# Fitting a helical minibinder to a CHAP domain

A tryptophan stands in a loop of this target, with aspartates close by and a group of tyrosines farther along the surface. The target is a CHAP domain-containing protein from Actinomycetes, and the sequence shown may be a single domain of it. The binder is a 72-residue minibinder that faces this site with two helices.

Target sequence: MATASEVLRIAAGEIGYSRWTDPQPGTKYGRWYAQSHGSYYGASGVPFCAMFVSWVMSRAGQAFPGLPAAYVPYVLSAGRSRAVSTRSARPGDIVIFNWDGGVVDHIGFIEANHGSYIQTIEGNTNNGRVARRTRAWNTIAAILRPAYSGGATSSGGGTASSGGTGRLT

Starting binder: QSIYEQLKEPILIKMLLARQQVKNELHDRLEDLEALGGGDDGNPEVREIKRDIRMLRDQIAKIRAVIRRLRA

All structures and binding changes here are a computational model's predictions, not laboratory observations.

At the start, binder helix 1 runs from the target's Y40, Y41 and Y71, past W99, D100 and D105, to R133 and R135. Helix 2 lies along the target's D100, G102 and V103 and reaches P73. Each mutant carries one edit to the binder and is compared with the current lead, the best design up to that point.

## The target's aspartates and neighbouring loops

Against the target, the K23R form is predicted to perform far worse than the current lead, which is the starting design. K23, on binder helix 1, forms salt bridges with the target's D100 and D105, whereas the mutant cannot be placed reliably on the target. Arginine keeps the positive charge, so charge alone seems insufficient. Its broad, flat guanidinium group may fit the aspartates less well than lysine's compact tip.

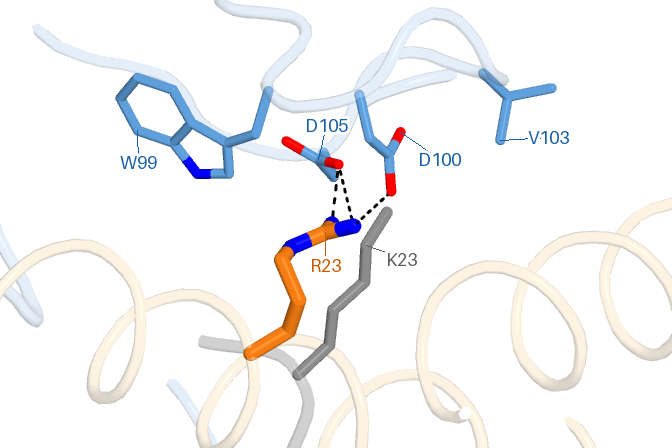
K23R near the target's W99, D100, V103 and D105, with the old side chain in gray, the new one in orange and target residues in blue. Throughout, dashed lines are the polar contacts of just the one model drawn; the description keeps to bonds found in a majority of the models.

If the binder acquires D28T, the complex is expected to be much less stable. D28, farther along helix 1, only grazes the target's T125 and N126, and the mutant has no trustworthy docked structure. Such light contact does not explain so large a loss. Threonine drops the negative charge and, being branched at the β-carbon, suits helices poorly; either could contribute.

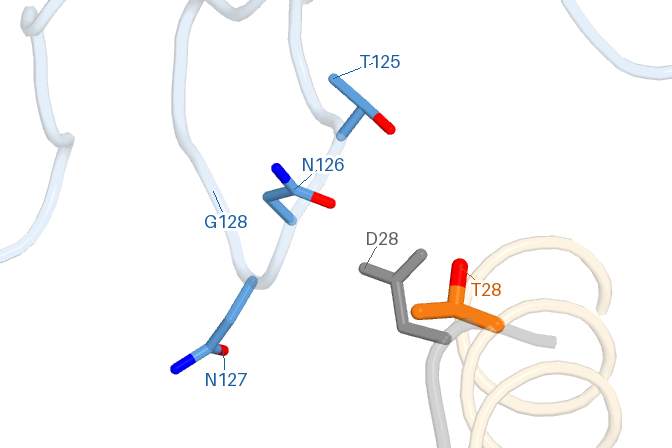
D28T beside the target's T125, N126, N127 and G128.

Judged against the current lead, the R57Y mutant's predicted hold on the target is far looser. From helix 2, R57 hydrogen-bonds to the backbone of the target's D100 and rests against D100 and G102. With tyrosine, the binding arrangement becomes uncertain. A stiff ring probably cannot follow this loop as a flexible, positively charged arginine does.

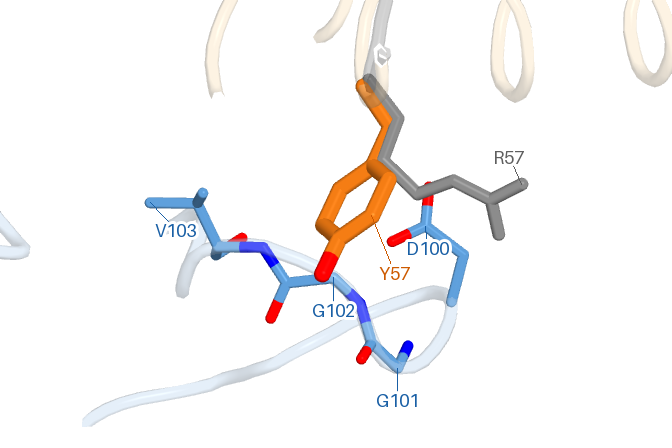
R57Y laid onto the earlier design's pose, with the target's D100, G101, G102 and V103.

## The tyrosine end of the site

The I67L mutant ranks about level with the current lead for predicted binding. Neither isoleucine nor leucine at this helix 2 position keeps steady contact with the target, so a neutral result is unsurprising. Elsewhere, the binder's D28 gains a hydrogen bond to the target's T125, without evident benefit. The starting design remains the lead.

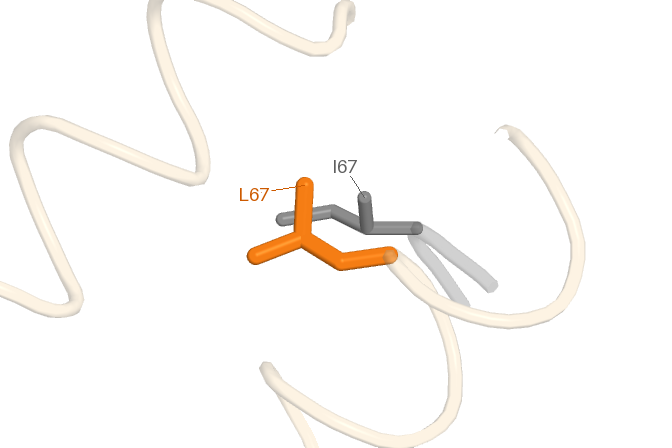
I67L, with no target residue near enough to be drawn.

The L17V form is predicted to perform worse against the target than the current lead. L17, on helix 1, sits against the target's Y41 and P47, while the valine mutant yields no dependable pose. Valine is shorter and may cover these rings less fully, although that remains a guess without a reliable structure.

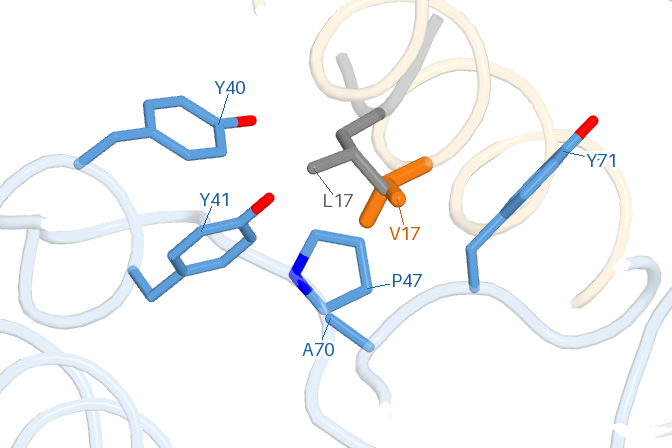
L17V among the target's Y40, Y41, P47, A70 and Y71.

With K14E in the binder, the complex is expected to be more stable. K14, on helix 1, leans on the target's Y40. Glutamate preserves that contact and adds a hydrogen bond to Y40 involving backbone atoms, while the binder's L17 now also reaches the target's Y71. The gain may reflect a better seating of this end of the helix. K14E becomes the current lead.

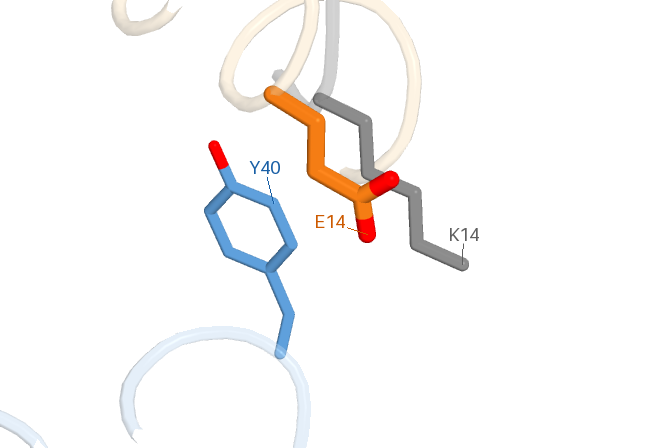
K14E next to the target's Y40.

Made on this new lead, L17V gives a predicted hold that is neither firmer nor looser. Leucine touches the target's Y41, P47 and Y71; valine gives up Y41, keeps the others and picks up A70. The binder's Q20 also meets the target's V72, while R57 leaves G102. The edit that was costly before is thus tolerated alongside E14, perhaps because this end is now better anchored. Leucine stays.

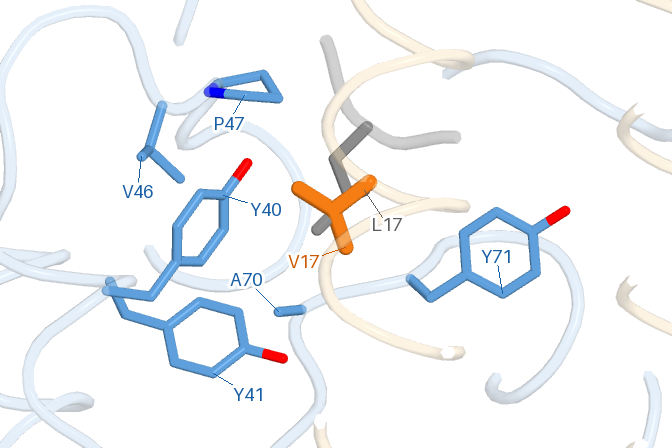
L17V with the target's Y40, Y41, V46, P47, A70 and Y71.

## The central loop and the flanking helix

Benchmarked against the current lead, the K23L mutant ranks far lower for predicted binding. Leucine cannot make the binder lysine's salt bridges to the target's D100 and D105, and no convincing complex emerges. Taken with K23R, this suggests that the aspartates call for both the charge and the shape of lysine.

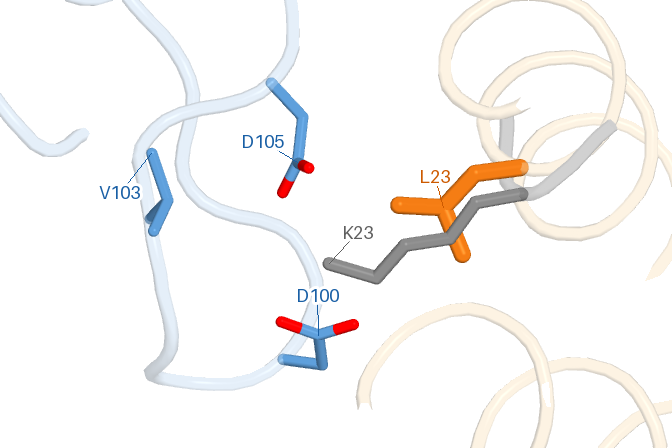
K23L facing the target's D100, V103 and D105.

Against the target, the M55R form is predicted to outperform the current lead. Neither residue at this helix 2 position contacts the target consistently, and the only other change is that the binder's L17 loses the target's Y71. The contacts do not explain the gain. Arginine might benefit the binder's own helix or surface. The current lead is now K14E+M55R.

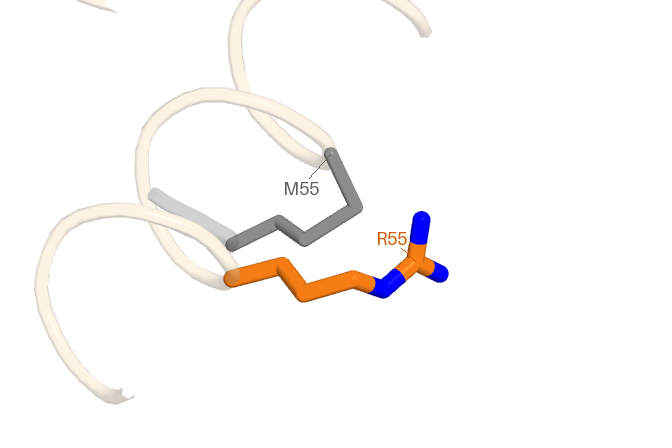
M55R, with no target residue close enough to appear.

Should the binder acquire R64K, the complex is expected to be less stable. In the current lead, R64 on helix 2 touches the target's V103; lysine touches P73 as well. The binder's K23 and N24 gain contacts with the target's D105, and D28 gains a salt bridge to R135, while Q20 loses its packing against D105. Added contacts evidently need not improve a prediction, and these do not account for the decline.

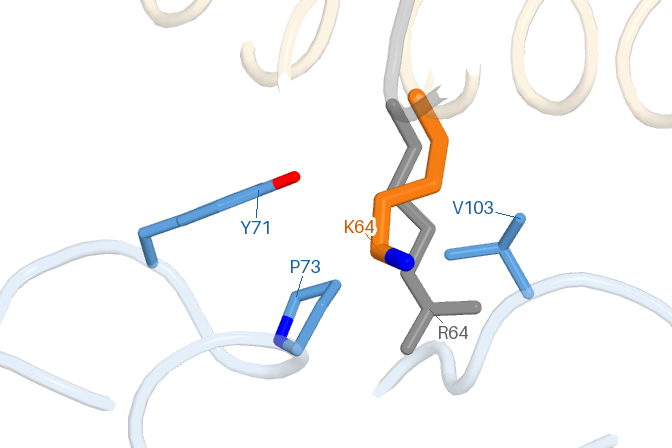
R64K near the target's Y71, P73 and V103.

Judged against the K14E+M55R lead, the R57Y mutant's modelled grip is again far looser. The binder's arginine hydrogen-bonds to the backbone of the target's D100 and lies against D100 and G102, and the tyrosine version again lacks a reliable placement. The same result on two backgrounds supports the inference that this loop accommodates the ring poorly.

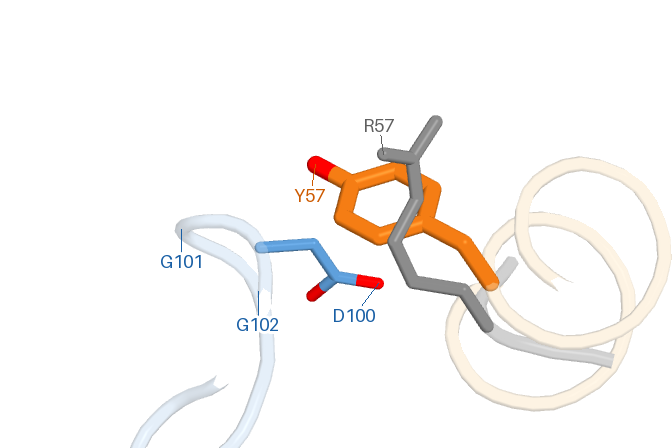
R57Y beside the target's D100, G101 and G102.

On the same lead, the L17V mutant ranks about equally for predicted binding. Here the binder's leucine contacts the target's P47 and A70, and valine adds Y71. The binder's I13 reaches the target's Y74, and Q20 shifts from D105 to Y71 and the backbone of V72, while R57 loses its packing against D100 and G102. Gains at the tyrosine end plausibly offset losses at the central loop. Leucine is retained.

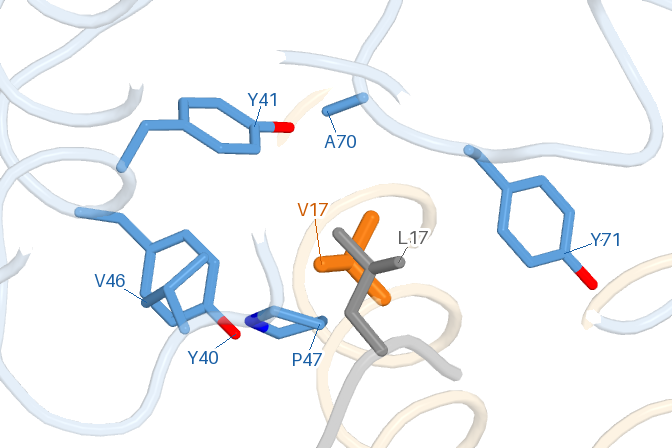
L17V surrounded by the target's Y40, Y41, V46, P47, A70 and Y71.

The R64E form is predicted to perform better than the current lead. The binder's arginine touches the target's V103, whereas glutamate makes no lasting contact. Meanwhile, L17 gains the target's Y41 and Y71, and Q20 trades packing against D105 for a hydrogen bond to the backbone of V72. E14 loses its hydrogen bond to Y40, and R57 its packing against D100.

Since lysine at binder position 64 adds target contact and fares worse, while glutamate withdraws and fares better, contact here may be of little use. Releasing it may let helix 1 settle against the tyrosines. The current lead becomes K14E+M55R+R64E.

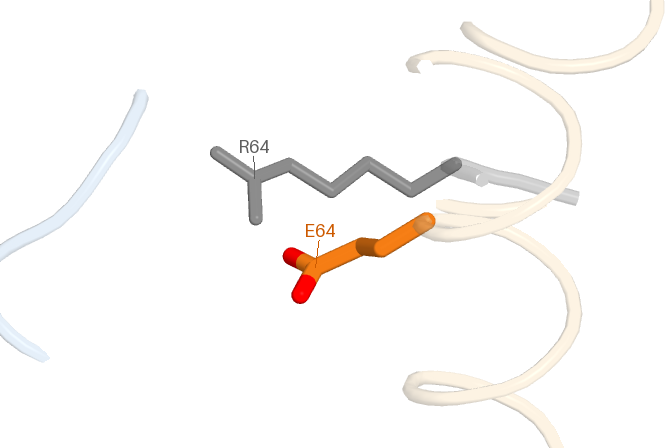
R64E with the old binder laid onto the new pose and no target residue near enough to be drawn.

## The polar stretch around the target's T125

Once the binder acquires D28E, the complex is expected to be more stable. In the current lead, D28 forms a salt bridge with the target's R133. Glutamate keeps it, rests against and hydrogen-bonds to T125, and bonds to the backbone of N126 and N127. Nearby, the binder's N24 exchanges a hydrogen bond to the target's H106 for one to the backbone of N124. One extra methylene seems to carry the carboxylate into the loop, which the short, neutral threonine could not do. D28E joins the current lead.

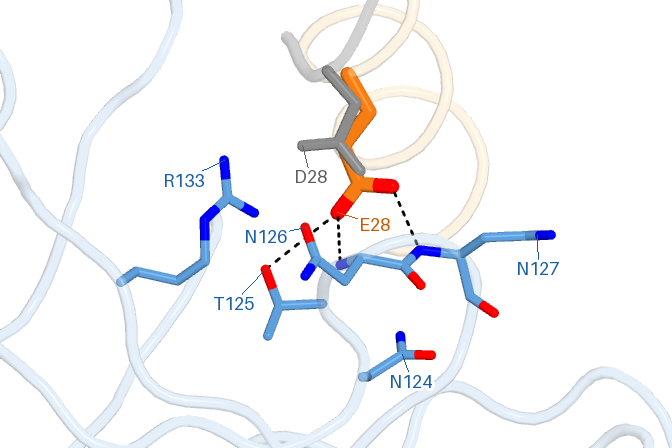
D28E with the target's N124, T125, N126, N127 and R133.

Judged against that lead, the N24F mutant's predicted hold is looser. N24, on helix 1, hydrogen-bonds to the target's W99 and the backbone of N124. Phenylalanine lies against W99, H106, N124 and T125 but cannot form those bonds. The binder's Q20 regains the target's D105, while E28 loses both its hydrogen bond and its packing with T125. The ring probably covers polar groups and crowds the glutamate, so asparagine stays.

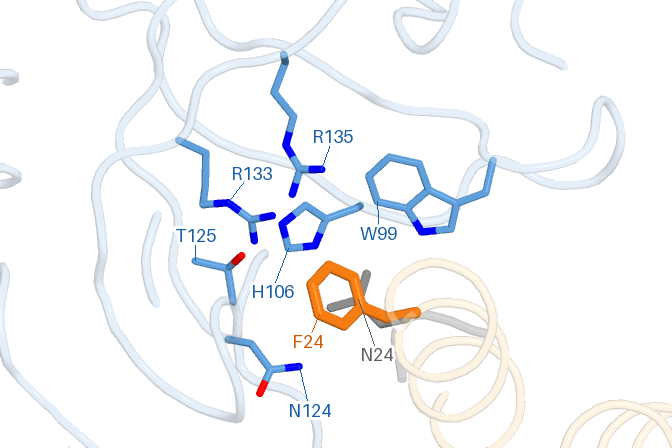
N24F amid the target's W99, H106, N124, T125, R133 and R135.

## The whole interface

The best design overall is K14E+D28E+M55R+R64E, which is predicted to bind far better than the starting design and has a confidently modelled interface.

Final binder: QSIYEQLKEPILIEMLLARQQVKNELHERLEDLEALGGGDDGNPEVREIKRDIRRLRDQIAKIEAVIRRLRA

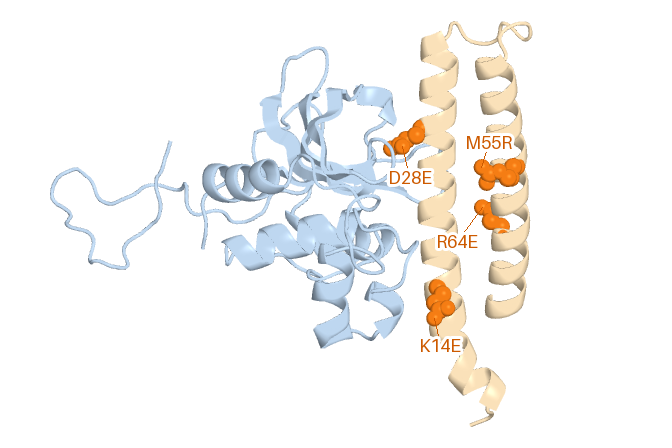
The whole final complex, with the target in pale blue, the binder in pale orange and the side chains that differ from the start as orange spheres.

The predictions favor an interface carried by binder helix 1. At the tyrosine end, they favor glutamate over lysine at position 14, against the target's Y40. They also favor an aliphatic side chain at 17, over Y41, P47, A70 and Y71; leucine is the safer choice, as valine is tolerated only in designs carrying E14. The binder's L16, Q20 and Q21 add contacts with the target's Y71, V72, P47 and N124, though no edit tests them.

Toward the other end, the predictions favor lysine at binder position 23 for the target's D100 and D105, and a small polar amide at 24 for W99 and N124. At 28 they favor glutamate, long enough to reach both R133 and the T125 to N127 stretch. The untested binder residues H27 and E31 complete this face, with H27 against the target's W99 and E31 paired with R133 and R135.

On helix 2, the predictions favor arginine at 55 and glutamate at 64, although neither steadily touches the target. They also favor keeping R57, even though it is not among the final design's main contacts. The choices they disfavor are arginine or leucine at 23, phenylalanine at 24, threonine at 28, tyrosine at 57 and lysine at 64.